Scientist: The target is the DUF3558 domain-containing protein from Pseudonocardia.

Target sequence: MTTSPRIAAAIGAAALLALLGTGCQRPVDPAAGTASSPASAAQEAGSTEPLDACALLPAGQVEELIGPHDGGTPSSAPNSNGGGCVWENPDNYYSVSIDCGQTGTAVNGLPEWEPALGPERPLPDEMREFGANSGSVQFVADTRDCLTQVVRSSSGGDLDAAVVLARQIRDDLG

Starting minibinder: MIDFQPLFQNMLVFYRLYRRGDSTLFEKQVERLYRFLVKNGYPEIAEKVKELAYTDFKKAEELLEEVEQ

Here is the predicted structure of the unmutated complex.
Amino acid sequence: MTTSPRIAAAIGAAALLALLGTGCQRPVDPAAGTASSPASAAQEAGSTEPLDACALLPAGQVEELIGPHDGGTPSSAPNSNGGGCVWENPDNYYSVSIDCGQTGTAVNGLPEWEPALGPERPLPDEMREFGANSGSVQFVADTRDCLTQVVRSSSGGDLDAAVVLARQIRDDLG
Amino acid sequence: MIDFQPLFQNMLVFYRLYRRGDSTLFEKQVERLYRFLVKNGYPEIAEKVKELAYTDFKKAEELLEEVEQ
């Protein structure tokens, strides 16, 4: 057994970037006049209002994981009800991260695994590691494709902590 | 001296989000890492890492490991 698990290093990065740049950004124009159910676009009142992911975890819970932190920095994309948050301890760069896609990004469960990221690593409760030793968990909450990550050591992420957060977030959103 | 690894470890997650069209976290983290490397005396490596983070993520990781040692 001489092989260390460097396999998380990766893979296929060039193909990933080139394909991403062009697009499939146009799902048939909204102006196409399709008689699809209007509920699909405005199913919830805040369908374009970003998820406030920084509200999903109490500041004290984050402090227990990574120590004193910056209170969380939100992120979102235009015209999207997805959202994320990153809390960081500025002294050592330990962090907790959440990112959840829009509602509807995971109506049929976790998205198809990308083999370029290495072997798929399923977890209980319909969760999946995202990258070996990264301390990140992919899961579905409120039809959103979500990730959460806990980094609190210099030797790798804390997957057990990330799973606890993922369950909590899923319960809160659902 | 501050350990680069925690800064870099969350970039894989942010890189995946970037590929899905949510570029905010990844772009911010790449810029922070660039500034950190310049501030600590590695401006040529900072330029390479900034480019490689978007084109060859594994190679960006390898460069950061060299700086840490």

Colleague: All structures and binding effects here come from computation rather than measurement.

Scientist: The first candidate changes the binder's phenylalanine 14 to isoleucine and arginine 19 to serine, both in helix 1. Phe14 rests on target Val86, and Arg19 forms a salt bridge with target Glu114. Is it worse at binding?

Colleague: Yes, it is predicted to be worse, so the starting sequence remains the working design. No reliable binding arrangement emerges. Losing either the ring or the charge could be responsible.

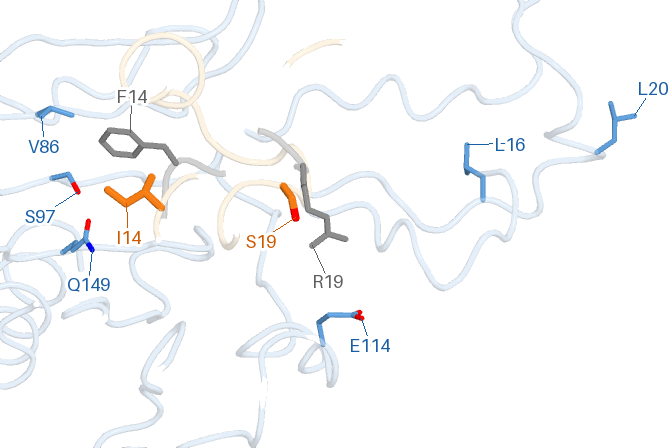
Phenylalanine 14 to isoleucine and arginine 19 to serine, with old side chains gray, new ones orange, and target residues including Val86 and Glu114 blue. Only one of the repeated predictions is pictured each time, with dashes for its possible hydrogen bonds; the text counts only contacts that most of the models share.

Scientist: Binder Leu7, in helix 1, lies against target Tyr93. Does leucine 7 to tryptophan do anything to binding?

Colleague: Yes, it weakens predicted binding and is dropped. The binder's placement becomes uncertain, perhaps because the bulky ring cannot fit beside that tyrosine.

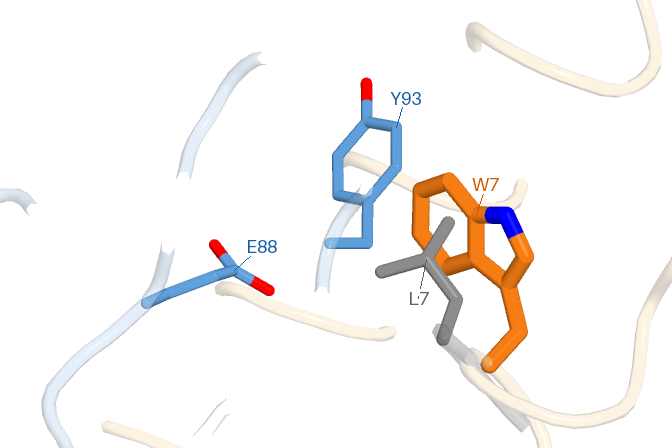
Leucine 7 to tryptophan, with target Glu88 and Tyr93.

Scientist: Binder Thr55, in helix 3, has no consistent target contact. Is binding diminished with threonine 55 to leucine?

Colleague: No, predicted binding is about the same, and the working design stands. The binder shifts, but leucine makes no lasting contact either, which may explain the indifference.

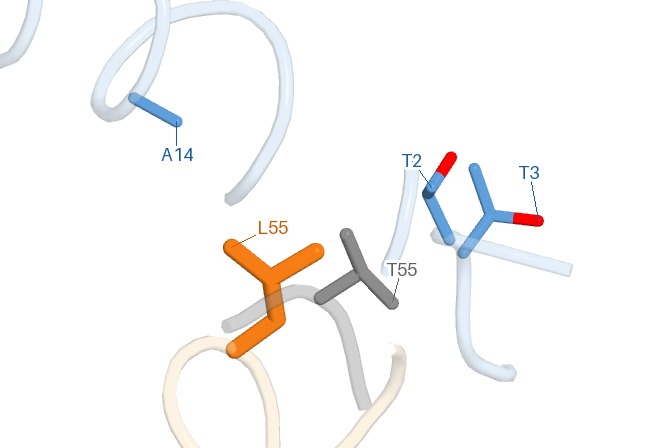
Threonine 55 to leucine, with the old binder overlaid on the new pose, and target Thr2, Thr3 and Ala14.

Scientist: Binder Tyr15, in helix 1, also lacks a steady contact. Is tyrosine 15 to glycine worse?

Colleague: No, it is computed to be roughly equivalent, and isn't kept. The binder moves a little, and glycine likewise has no steady partner, so the ring seems dispensable for binding.

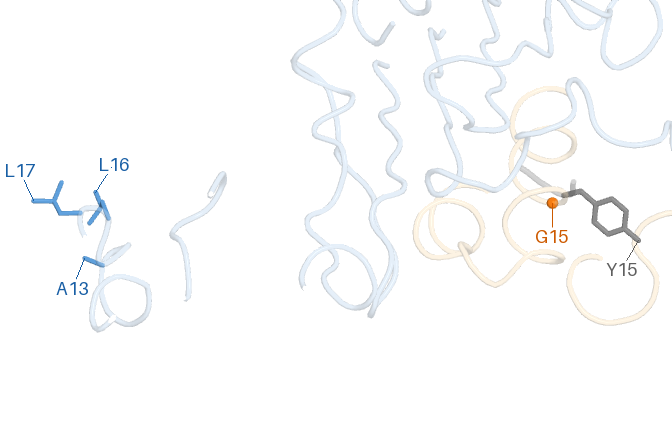
Tyrosine 15 to glycine, with target Ala13, Leu16 and Leu17.

Scientist: Next are glutamine 9 to arginine, leucine 12 to alanine and arginine 16 to tyrosine, all in helix 1. Gln9 makes a backbone hydrogen bond with target Gln149 and touches Val151, Leu12 has no steady partner, and Arg16 leans on target Leu117 and Phe130. Do they affect binding?

Colleague: Yes, they weaken it in the prediction and are discarded. Without a dependable model of the complex, contacts cannot identify the cause.

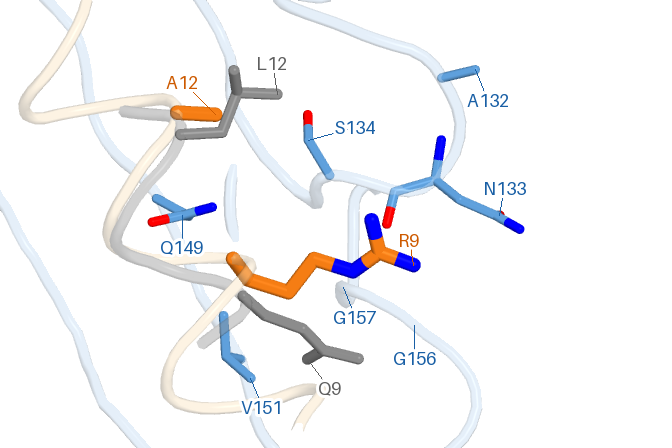
Glutamine 9 to arginine and leucine 12 to alanine, with target residues including Gln149 and Val151.

Scientist: Is binding diminished by arginine 16 to tyrosine alone, beside target Leu117 and Phe130?

Colleague: No, it is predicted to be undiminished, though no better, so arginine stays. Tyrosine keeps the Leu117 contact and loses Phe130. The previous setback therefore probably involves binder position 9 or 12.

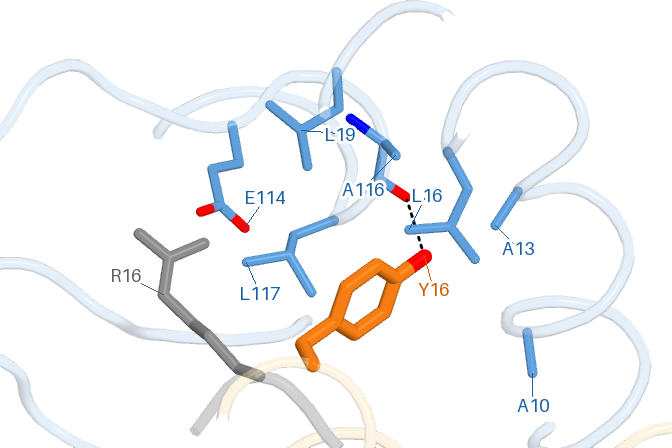
Arginine 16 to tyrosine, with target residues including Glu114 and Leu117.

Scientist: Now asparagine 10 to alanine, valine 13 to alanine and aspartate 22 to asparagine. In helix 1, Asn10 hydrogen-bonds to target Ser95, and Val13 touches target Phe130, Leu147 and Gln149. The binder's loop residue Asp22 sits near target Asp99. Is this candidate worse?

Colleague: No, it is predicted to be better and becomes the working design. Both alanines only graze the target, while Asn22 hydrogen-bonds to target Asp145. The binder shifts: its Ser23 bonds to target Asp99, and its Phe14 leaves Val86 for Asp99 and Leu147. Relieving repulsion between the aspartates is a plausible reason, but no substitution is isolated.

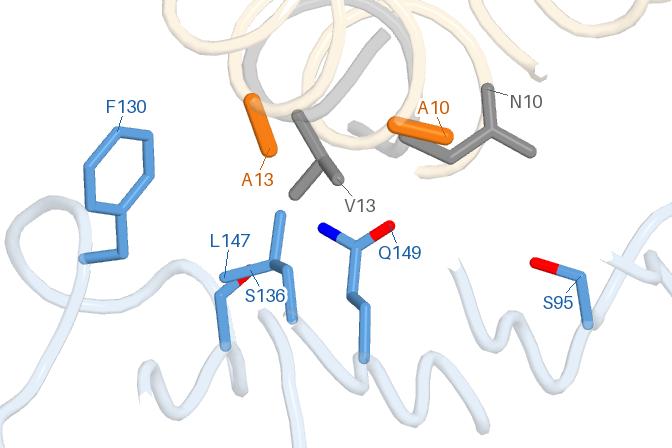
Valine 13 to alanine and asparagine 10 to alanine, with target residues including Ser95, Leu147 and Gln149.

Scientist: Binder Asp3, in the opening loop, hydrogen-bonds to target Ser154, and Leu17, in helix 1, covers target Asp99 and Leu147. Do aspartate 3 to lysine and leucine 17 to alanine change binding?

Colleague: Yes, modelled binding weakens, and neither is kept. Lysine touches target Ser154 and Ser155 without the hydrogen bond, alanine scarcely reaches Asp99, and binder Ser23 loses its Asp99 bond. Either substitution could be costly.

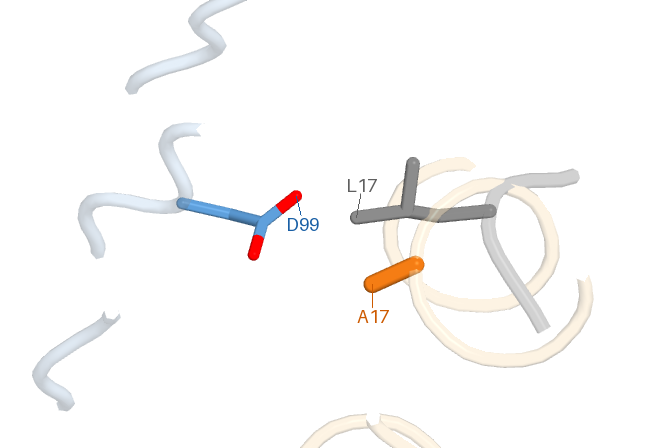
Leucine 17 to alanine, with the old binder overlaid on the new pose, and target Asp99.

Scientist: Binder Tyr42 sits in a loop without a steady target contact. Is binding diminished with tyrosine 42 to methionine?

Colleague: No, predicted binding is enhanced, and Met42 joins the working design. It has no steady partner either, so contacts don't explain the gain.

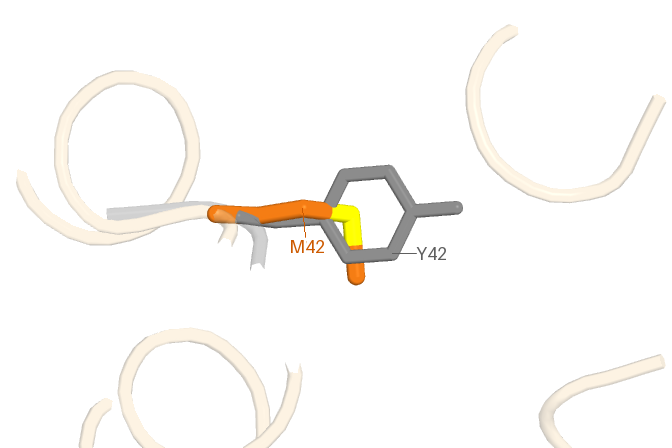
Tyrosine 42 to methionine, with the old binder overlaid on the new pose and no target residue close enough to draw.

Scientist: The binder's loop residue Leu25 nestles against target Gly84, Cys85, Val86 and Asp99. Is leucine 25 to proline worse?

Colleague: Yes, far worse in the prediction, so leucine stays. No convincing complex forms. Proline shortens the hydrophobic reach, stiffens the backbone and removes its hydrogen-bond donor, any of which might unseat this loop.

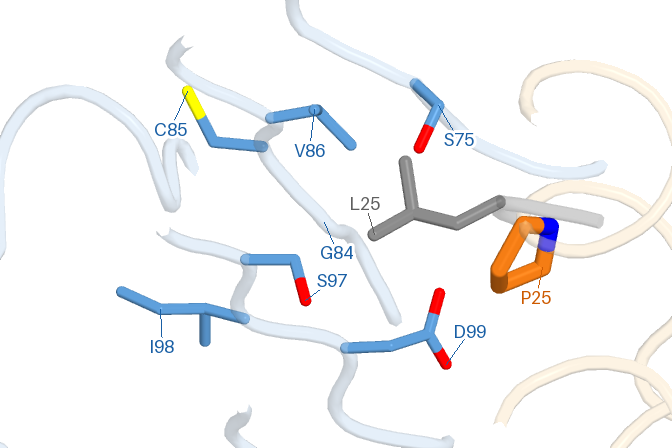
Leucine 25 to proline, with target residues including Gly84, Cys85, Val86 and Asp99.

Scientist: Neighboring Thr24 hydrogen-bonds to target Asp99, makes a backbone bond with Ser75, and touches Ser76 and Gly83. Does threonine 24 to valine do anything?

Colleague: Yes, it greatly weakens computed binding and is rejected. Valine only rests against target Ser75. It resembles threonine in shape but lacks the hydroxyl, suggesting that hydrogen bonding matters here.

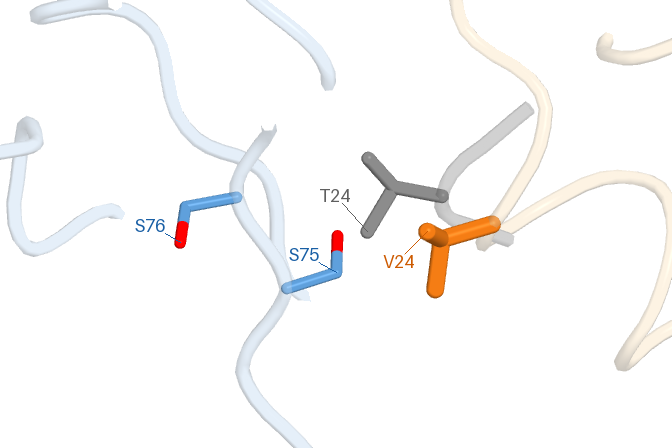
Threonine 24 to valine, with the old binder overlaid on the new pose, and target Ser75 and Ser76.

Scientist: Consider aspartate 3 to glycine, leucine 7 to phenylalanine and arginine 32 to leucine. Asp3 bonds to target Ser154, and Leu7 touches target Tyr93. Arg32, in helix 2, contacts target Val86, salt-bridges Glu88 and bonds to Tyr93's backbone. Is binding diminished?

Colleague: Yes, it is predicted to be sharply diminished, and none is retained. Glycine merely brushes target Ser154, phenylalanine touches Tyr93 and Val151, and leucine only lies against Glu88. The lost polar bonds may outweigh the added packing, though the blame can't be divided.

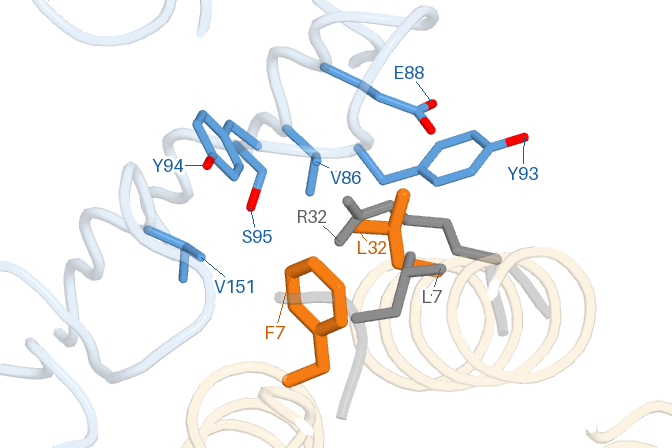
Arginine 32 to leucine and leucine 7 to phenylalanine, with target residues including Glu88, Tyr93 and Val151.

Scientist: Binder Leu17 still covers target Asp99 and Leu147. Is leucine 17 to tyrosine worse?

Colleague: No, it is modelled as better and is carried forward. Tyrosine keeps both contacts, adds target Phe130, Asp145 and Cys146, and hydrogen-bonds to Asp145's backbone. Binder Arg20 also gains a salt bridge to Asp145. A large ring with a polar tip seems to suit this partly hydrophobic, partly acidic patch.

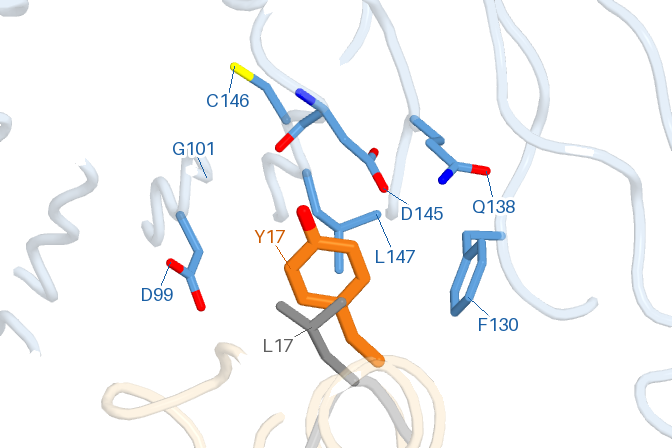
Leucine 17 to tyrosine, with target residues including Asp99, Phe130, Asp145 and Leu147.

Scientist: Binder Ala13 grazes target Phe130, Ser136, Leu147 and Gln149. Thr24 now bonds to target Ser75 and Ser76's backbone, and touches Ala77. Do alanine 13 to valine and threonine 24 to asparagine affect binding?

Colleague: Yes, they strengthen predicted binding, and both are adopted. The restored valine sits against target Ser136 and Gln149. Asn24 makes hydrogen bonds with target Ser75, Asp99 and Cys100, some through backbone atoms, although binder Arg20 loses its Asp145 bridge. The amide may anchor the loop better, but valine could contribute too.

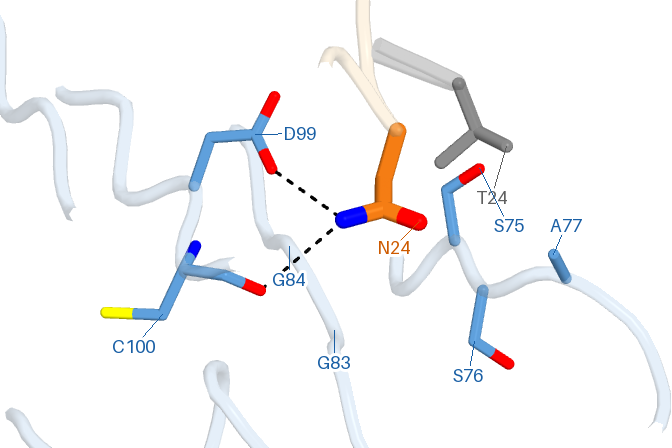
Threonine 24 to asparagine, with target residues including Ser75, Asp99 and Cys100.

Scientist: Binder Ile2, in the opening loop, has no steady partner. Is binding diminished with isoleucine 2 to glutamate?

Colleague: No, it is expected to be enhanced, and Glu2 is kept. It hydrogen-bonds to target Tyr93, probably giving this end of the binder an extra anchor.

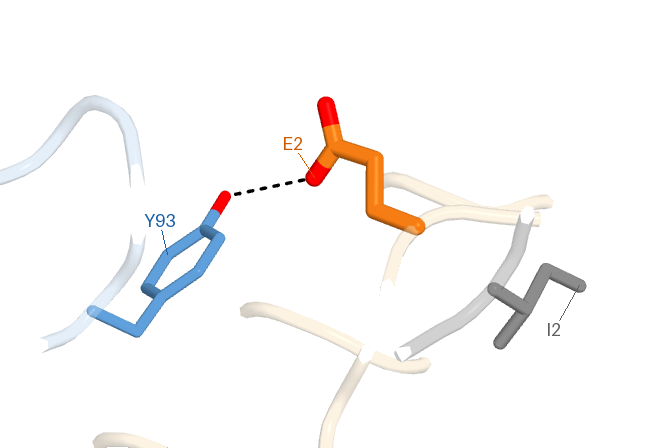
Isoleucine 2 to glutamate, with the old binder overlaid on the new pose, and target Tyr93.

Scientist: Which design is best overall?

Colleague: That one, predicted to bind far better than the start. It carries Glu2, Ala10, Tyr17, Asn22, Asn24 and Met42.

Final sequence: MEDFQPLFQAMLVFYRYYRRGNSNLFEKQVERLYRFLVKNGMPEIAEKVKELAYTDFKKAEELLEEVEQ

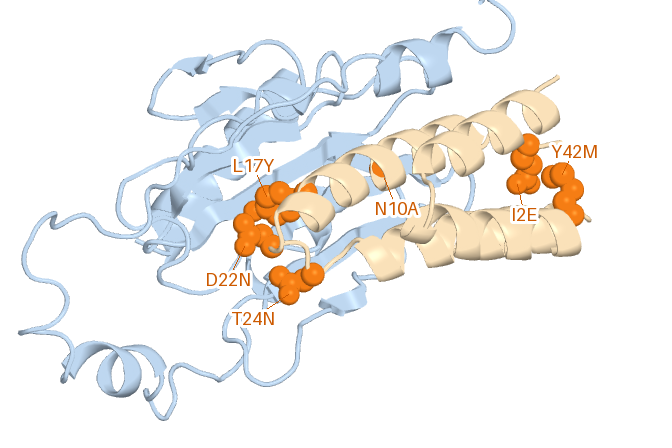
The final complex, with the target pale blue, the binder pale orange and side chains that differ from the start as orange spheres.

Scientist: What does this target want from a binder?

Colleague: The predictions favor neutral hydrogen-bonding side chains near the target's Asp99 and Asp145: tyrosine at binder position 17 and, with less direct evidence, asparagines at 22 and 24. They favor hydrophobic packing from binder Leu25 on target Val86, Phe14 on Leu147 and Leu7 on Tyr93, plus a hydrogen-bond acceptor at position 2 for that same tyrosine. Binder Asp3 and Arg32, paired with target Ser154 and Glu88, look worth keeping, though neither is changed alone.

The predictions argue against tryptophan at binder position 7, a nonpolar side chain at 24, proline at 25, and probably a negative charge at 22.